The target is a DUF4625 domain-containing protein from Bacteroides.

Target sequence: MRNLCKKGAGILLAVLCLSACSDSKSNYPGEYVGFEKMTATYTFSKTAEDQDISIKIIAAEKQDKDREVTLAGKWKPGEQPAFRLMDTKVIIPAKKKSATARIRFFPRQMKQNTEVRIICSPKDKNVKQTQLTLKLVVK

Starting binder sequence: QEEIEETEQLMRELEEFRREMEQEPEEEWNVFGAANVSNAELRQQRPQMFQNYGQFLQGLLEERLREQ

This is the structural model for those sequences.
């Protein structure tokens, strides 16, 4: 009993804190900010007009302050991007858990089925980045 | 009830996607937008990204089970 307390003192503190946090209505990491899904598929006609699609940025917990994220788009080497981020700075307002961003697609620039990726980078550097992979299918 | 099944589906899709990403490292993709993130940094952070998303889905599942 006595020696376990010496060597496990840090473990005891962590266990107590974790137990208290788990009763706060969720086991979310309190700092998750990012996409609802890791992948999504969009299908276009090769001749379709340009179109905007909204994606949702979510947070696990509400906070009393606005939270800013920035978005980057990635596409495969040797291809045209075939999309544009219409919103690159997105704010989740205080006391809210979500916001949306618009992506404009250019189906006539899609030469073949491909993937693009959207990277969400929270302004708070303690919050990890997230990624959404968009599978683009052209018919 | 359908929300629970939806969350469980996302958890299965996460595991599939994790395996896909582990098999092939990301190529040198082109980048645009406000965030300045290198491919190497994204690759390095990928395990934590999957872990954080998995914890988010687990928390969401537990909340939905409590509400049924």
């Amino acid at each position: 009993m006595r020696n376990l307390c010496k060597k496990g003192a840090g473990i005891l503190l962590a266990v107590l804190c974790l137990s208290a946090c788990s009763d706060s209505k969720s086991n979310y990491p309190g700092e998750y900010v990012g996409f609802e899904k890791m992948t999504a598929t969009y299908t276009f006609s090769k001749t379709a007009e340009d179109q905007d699609i909204s994606i949702k940025i979510i947070a696990a917990e509400k906070q009393d302050k606005d939270r800013e994220v920035t978005l980057a788009g990635k596409w495969k080497p040797g291809e045209q991007p075939a999309f544009r981020l219409m919103d690159t700075k997105v704010i989740i307002p205080a006391k809210k858990k979500s916001a949306t961003a618009r992506i404009r697609f250019f189906p006539r620039q899609m030469k073949q089925n491909t993937e693009v990726r959207i990277i969400c980078s929270p302004k708070d550097k303690n919050v990890k980045q997230t990624q959404l992979t968009l599978k683009l299918v052209v018919k | 009830q359908e929300e629970i099944e939806e969350t469980e589906q996302l958890m299965r899709e996460l595991e599939e996607f994790r395996r896909e990403m582990e098999q092939e490292p990301e190529e040198e993709w082109n980048v645009f937008g406000a965030a300045n993130v290198s491919n190497a940094e994204l690759r390095q952070q990928r395990p934590q990204m999957f872990q954080n998303y998995g914890q988010f889905l687990q928390g969401l599942l537990e909340e939905r089970l409590r509400e049924q």

All structures and outcomes here are computed from models of the binding interface, not measured.

The first candidate makes the binder mutation Gly59→Lys in the second helix, where the glycine only grazes target Tyr28. The variant is predicted to keep about the same affinity, so the starting design remains the current lead. The lysine rests on target Pro29 and forms a salt bridge with target Glu61. Ordering and partly desolvating this flexible side chain may cost as much as the contacts return.

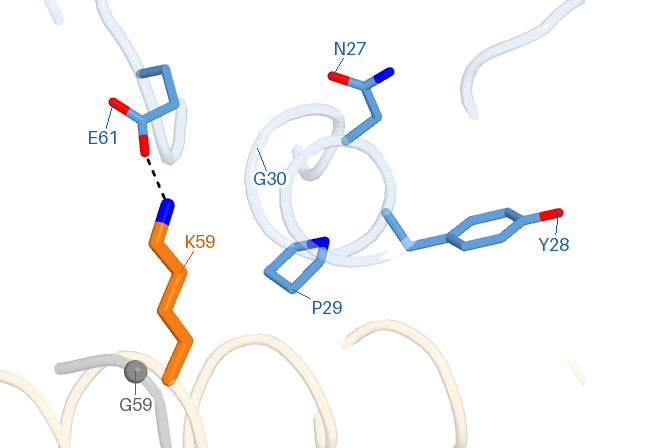
Gly59→Lys near target Tyr28, Pro29 and Glu61, with the old side chain gray, the new one orange and target residues blue. Dashes in these pictures mark polar contacts in a single prediction; the text goes by what most predictions agree on, which may be fewer bonds.

Next come Phe17→Tyr and Phe50→Glu. Binder Phe17, in the first helix, lies against target Met38, Thr39 and Thr133, while Phe50 reaches the same methionine from the second helix. The modelled interface becomes neither stronger nor weaker, and neither mutation is kept. The tyrosine trades Thr133 for a hydrogen bond to target Gln131, and the glutamate hardly reaches Met38. A gain and a loss may cancel, or both may be small.

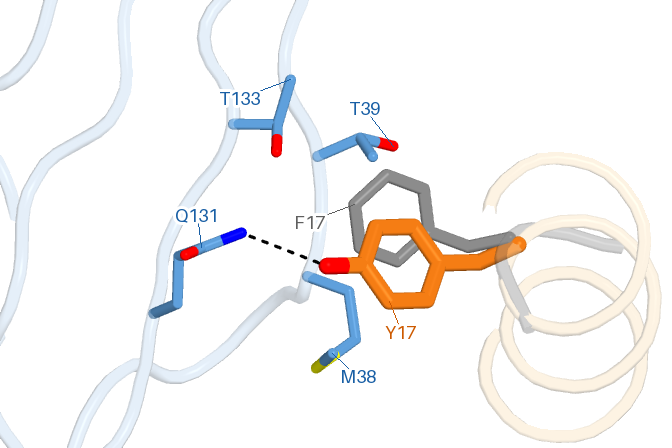
Phe17→Tyr beside target Met38, Thr39, Gln131 and Thr133, with the old binder laid onto the new pose.

Tyr53→Trp changes a second-helix residue that nestles among target Tyr32, Glu36, Lys37 and Met38 and hydrogen-bonds to the Glu36 backbone. This candidate is predicted to bind far less tightly than the current lead and is dropped. It has no reliable placement on the target, so its contacts are unknown. Tryptophan is bulkier and lacks the hydroxyl, which plausibly spoils both the fit and the hydrogen bond.

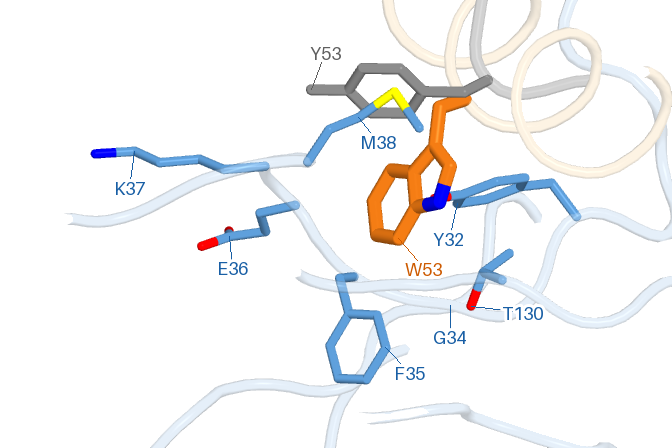
Tyr53→Trp laid onto the earlier pose, near target Tyr32, Glu36, Lys37 and Met38.

Glu26→Trp and Glu28→Ile fall in the loop before the binder's strand. Glu26 has no lasting target contact, and Glu28 just brushes target Pro77. The expected effect is much weaker binding, so both are discarded. The complex cannot be modelled with confidence, and the sparse original contacts do not explain why. Replacing exposed charges with hydrophobic groups may change the loop's preferred shape.

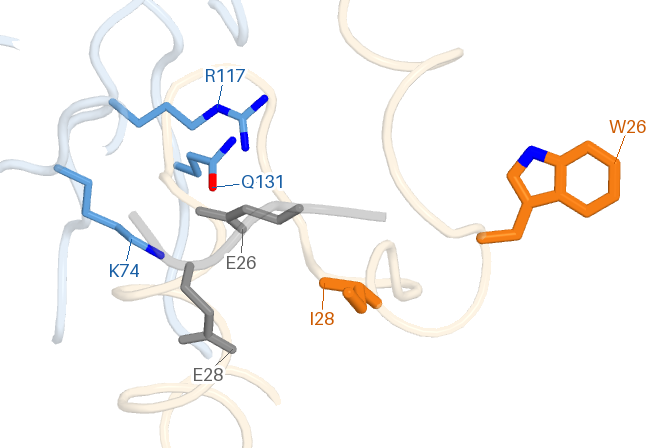
Glu26→Trp and Glu28→Ile laid onto the earlier pose, with target Lys74, Arg117 and Gln131.

Gln48→Arg replaces a second-helix glutamine that leans on target Lys128. The variant's predicted affinity is essentially unchanged, and the current lead stays. The arginine brings a positive charge close to that lysine, and elsewhere binder Phe32 loses touch with target Arg84. Water may screen the repulsion between the two flexible side chains enough to make it cheap.

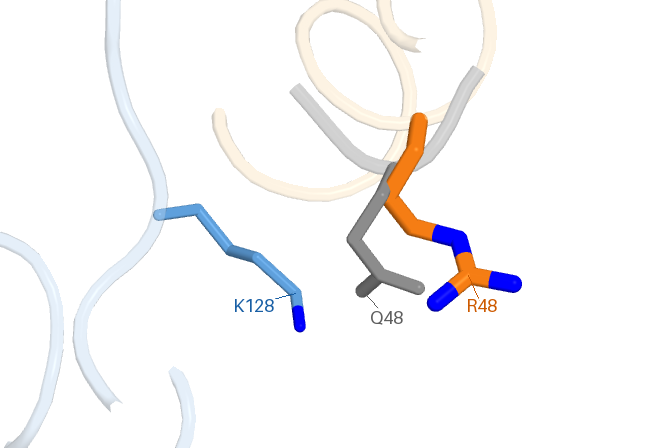
Gln48→Arg beside target Lys128.

Val31→Gln lies in the binder's strand, where the valine sits against target Lys74. The computed interface becomes stronger, and this candidate is now the current lead. Glutamine keeps the packing and adds a hydrogen bond to Lys74, probably suiting both the lysine's hydrocarbon stem and its charged tip. That lysine also gains a salt bridge from binder Glu28 and a hydrogen bond from the backbone of binder Val37, while binder Glu27 settles on target Pro77. Together these appear to outweigh a lost backbone hydrogen bond between binder Ala34 and target Leu71.

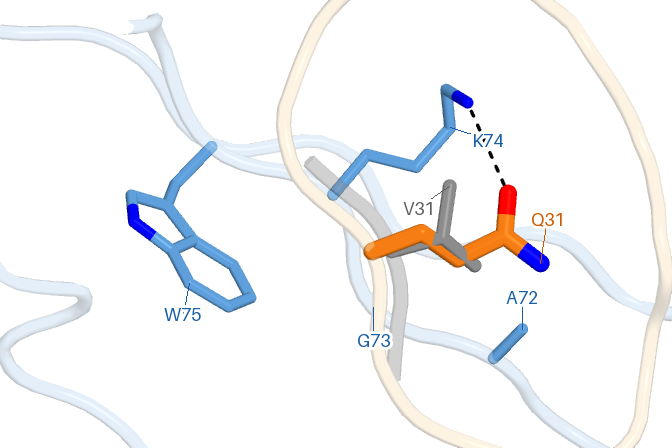
Val31→Gln alongside target Ala72, Gly73, Lys74 and Trp75.

With Gln31 in place, Met49→Gln alters a second-helix residue lying across target Gln129, Thr130 and Gln131. The candidate is predicted to bind about as tightly as the current lead, so methionine stays. The glutamine still touches Gln131 and hydrogen-bonds to it and to the Gln129 backbone, but leaves Thr130. Since polar groups give up bonds to water when they pair, this may be an even trade.

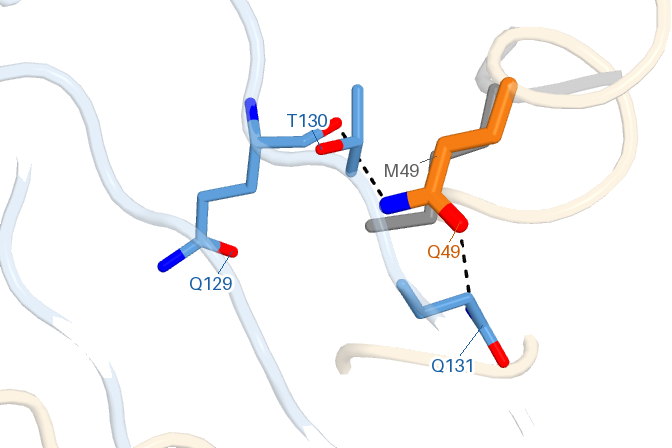
Met49→Gln beside target Gln129, Thr130 and Gln131.

Trp29→Ile sits just before the binder's strand. The tryptophan spans two target segments, Lys74 through Pro77 and Glu115 through Arg117. Binding is expected to get far weaker, and the mutation is rejected. No trustworthy bound arrangement emerges. A short, branched isoleucine probably cannot cover the surface reached by the broad indole ring, suggesting that Trp29 is an anchor.

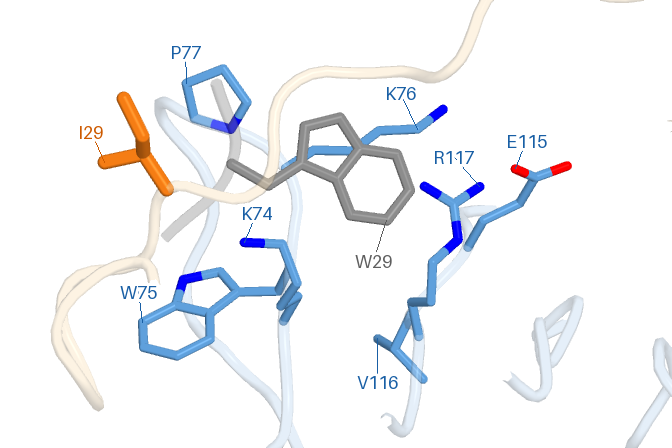
Trp29→Ile laid onto the earlier pose, with target Lys74 through Pro77 and Glu115 through Arg117.

The next candidate combines Glu24→Tyr and Asn30→Trp. Binder Glu24, in the loop, makes a salt bridge with target Arg117. Asn30, in the binder's strand, rests on target Trp75, pairs with its backbone and hydrogen-bonds to the backbone of target Lys76. The variant is predicted to lose much of its affinity and is set aside. Its position on the target is uncertain. Tryptophan might crowd the strand pairing, but its effect cannot be separated from the tyrosine's.

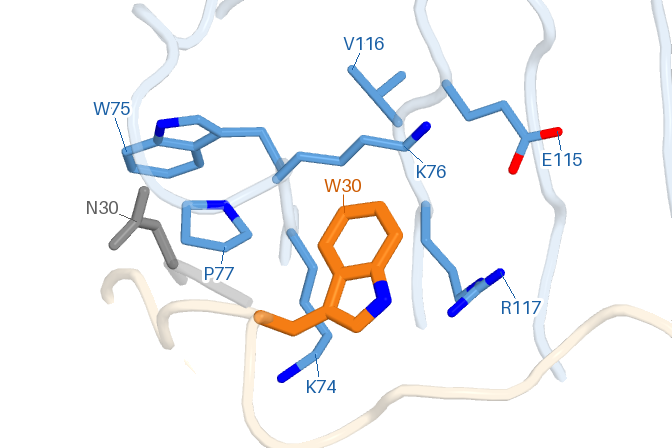
Asn30→Trp laid onto the earlier pose, near target Trp75, Lys76 and Pro77.

Asn30→Gln alone revisits this contact with target Trp75 and Lys76. The modelled interface is about as strong as before, and asparagine is retained. Glutamine preserves the hydrogen bonds and packing and also reaches target Pro77. The position seems to accept a slightly longer amide without profiting from the extra reach.

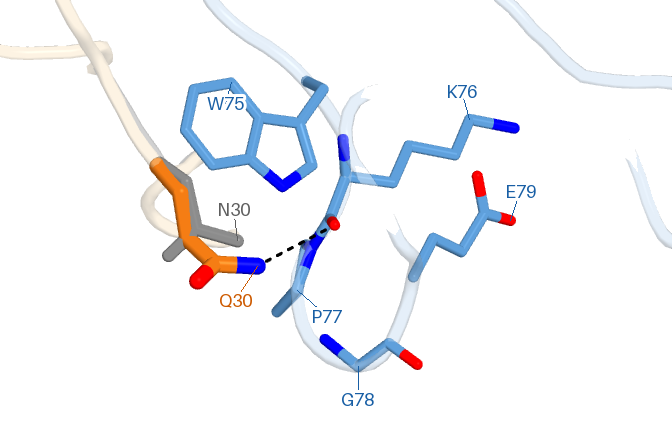
Asn30→Gln beside target Trp75 through Glu79.

Glu24→Asp shortens the loop residue paired with target Arg117, while Gln45→Gly removes a second-helix side chain that only skims target Gln129. This candidate is predicted to bind far less tightly than the current lead and goes no further. Aspartate keeps the salt bridge and glycine makes no steady contact, but the binder shifts, parting its Phe17 from target Thr39 and its Phe50 from target Met38. Glycine tends to destabilize helices and is a plausible cause, although the shorter acid could also pull the binder out of position.

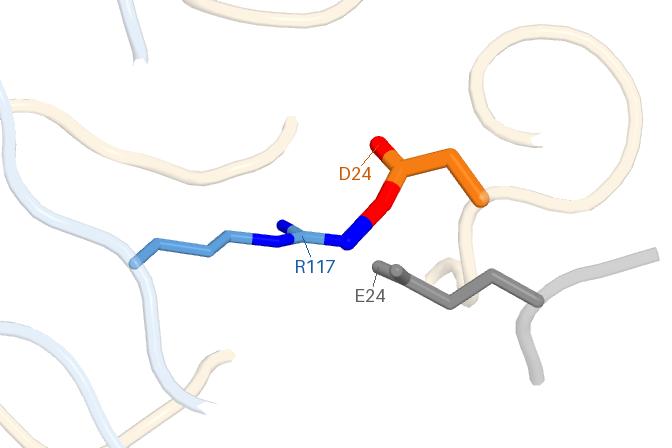
Glu24→Asp beside target Arg117.

Arg46→Ala and Tyr53→Gly both trim the second helix. Binder Arg46 sits near the like charge of target Arg117, and Tyr53 occupies the patch formed by target Tyr32 and Glu36 through Met38. The expected result is much weaker binding, so the current lead stands. The models offer no dependable complex. Since tryptophan also fares badly at position 53, losing the tyrosine is the likelier cause, though the alanine is not tested alone.

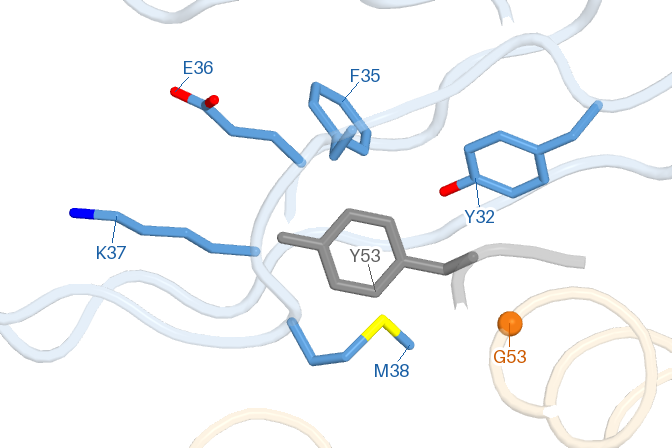
Tyr53→Gly with target Tyr32, Phe35, Glu36, Lys37 and Met38.

Phe17→His and Phe32→Glu arrive together. Binder Phe17 contacts target Met38, Thr39 and Thr133. Phe32, in the binder's strand, pairs with the backbone of target Gly73 and lies against that residue and target Trp75, Phe83, Arg84 and Leu85. The variant gains predicted affinity, and both mutations join Gln31 in the current lead.

Histidine leaves Met38 but keeps the threonines and hydrogen-bonds to Thr133. Glutamate retains the backbone pairing, with its packing reduced to Trp75. Binder Ala34 regains its backbone bond to target Leu71 and binder Val37 closes on target Lys74, although some contacts go, including the salt bridge from binder Glu28. A polar ring may suit the threonines, and the strand may sit better without phenylalanine, but neither mutation can be credited alone.

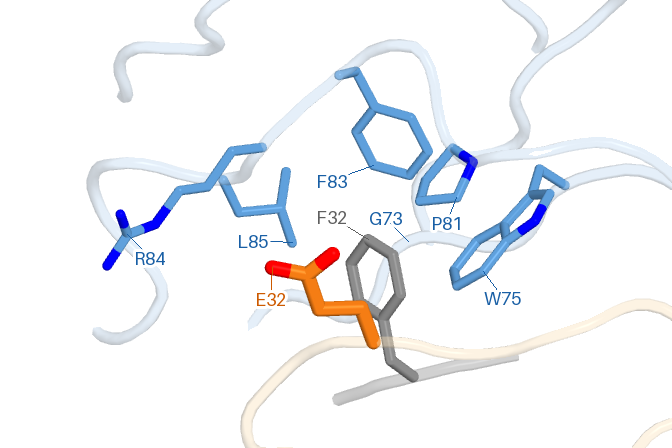
Phe32→Glu with target Gly73, Trp75, Phe83, Arg84 and Leu85.

Glu20→Asp shortens a first-helix residue that forms a salt bridge with target Lys135, and Arg46→Thr removes the positive charge near target Arg117. The computed interface becomes weaker, and neither is adopted. Neither new side chain holds a steady target contact. Binder Val37 also loses its packing against target Lys74, while binder Trp29 recovers target Val116. Aspartate seems too short to reach Lys135, and threonine is a poor helix former, so either could outweigh any relief from repulsion.

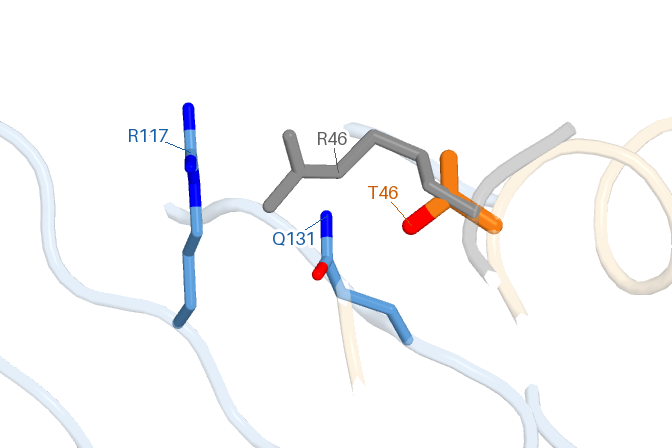
Arg46→Thr with target Arg117 and Gln131.

Phe56→Leu and Arg66→Leu lie farther along the second helix. Phe56 fits against target Tyr28, Pro29, Tyr32, Ile58 and Ala60, whereas binder Arg66 has no regular partner on the target. The candidate is predicted to bind less tightly than the current lead and is passed over. Leu56 reaches only Pro29 and Tyr32 of that patch, and Leu66 stays out of contact. Poorer filling of the hydrophobic patch is the simplest reading, though an indirect effect from position 66 remains possible.

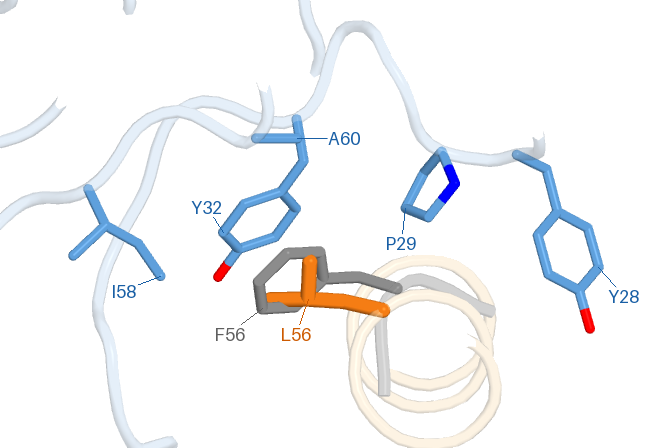
Phe56→Leu among target Tyr28, Pro29, Tyr32, Ile58 and Ala60.

Glu27→Phe and Gly33→Tyr put rings into the binder's loop and strand. Glu27 rests on target Pro77, and Gly33 lightly touches target Leu71, Ala72, Leu85 and Thr88. Binding is expected to get far weaker, so neither is carried forward. Phenylalanine keeps the Pro77 contact, while tyrosine meets Leu85 and Thr88 and hydrogen-bonds to the Leu85 backbone. However, binder Trp29 loses Pro77, and binder Ala34 loses its backbone bond to Leu71. The added bulk may make its own contacts at the expense of how the whole segment sits.

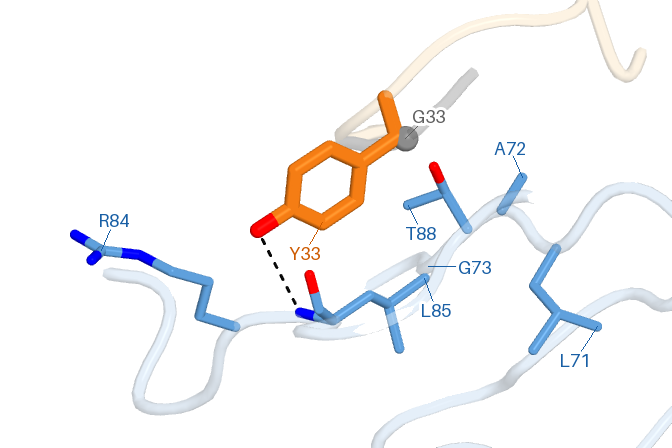
Gly33→Tyr near target Leu71, Ala72, Leu85 and Thr88.

Glu24→Ala is paired with Asn39→Asp. In the current lead, Glu24 forms a salt bridge with target Arg117 but also lies near the negative charge of target Glu115. Binder Asn39, in the second helix, hydrogen-bonds to target Lys74. The variant gains predicted affinity and becomes the current lead.

Aspartate now makes a salt bridge with Lys74, while alanine scarcely reaches Arg117, giving up attraction and repulsion alike. Binder His17 picks up target Met38, binder Ala34 meets target Thr70, and binder Arg46 hydrogen-bonds to target Gln131, though binder Phe56 leaves target Tyr28. A negative charge may be better placed beside Lys74 than among mixed charges, but the two mutations are not tested separately.

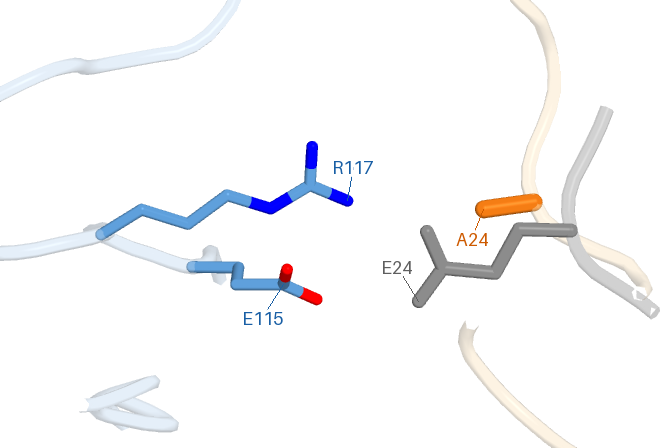
Glu24→Ala beside target Glu115 and Arg117.

This last candidate is the best overall and is predicted to bind far better than the starting design. It carries Phe17→His, Glu24→Ala, Val31→Gln, Phe32→Glu and Asn39→Asp.

Final binder sequence: QEEIEETEQLMRELEEHRREMEQAPEEEWNQEGAANVSDAELRQQRPQMFQNYGQFLQGLLEERLREQ

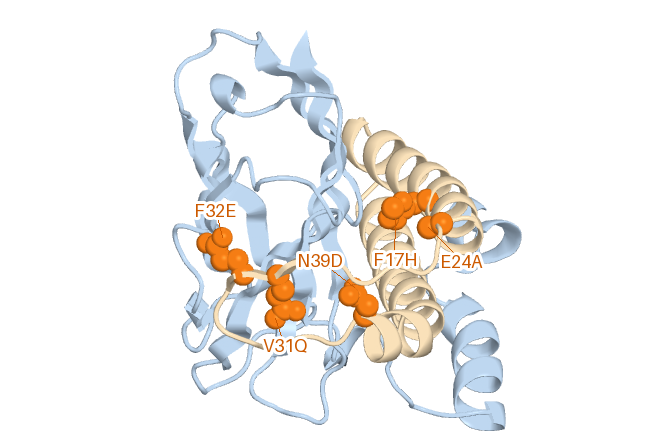
The whole final complex, with the target pale blue, the binder pale orange and side chains that differ from the start as orange spheres.

For this target, the predictions favor a binder that holds aromatic anchors on either side of a short paired strand. Position 29 wants a broad tryptophan across target Lys74 through Pro77 and Arg117, and position 53 a tyrosine that bonds to the backbone of target Glu36. Phenylalanine appears best at 56, against target Tyr32, Ile58 and Ala60. The binder's backbone at 30, 32 and 34 pairs with target Trp75, Gly73 and Leu71, with either amide side chain acceptable at 30.

The predictions also favor polar partners around target Lys74. Binder Gln31 has the clearest support, because it is tested alone. Asp39 is favored together with Ala24, as is His17, beside the target's threonines, together with Glu32. An acid at binder position 20 long enough to reach target Lys135 also seems worth keeping.

They argue against replacing the aromatic anchors and, on the evidence of paired mutations, against adding bulky hydrophobic groups to the loop and strand or introducing glycine into the second helix. Extra polar contacts at binder positions 49 and 59 bring no predicted gain, so a new contact is best judged by what it costs and by whether the anchors and strand stay in place.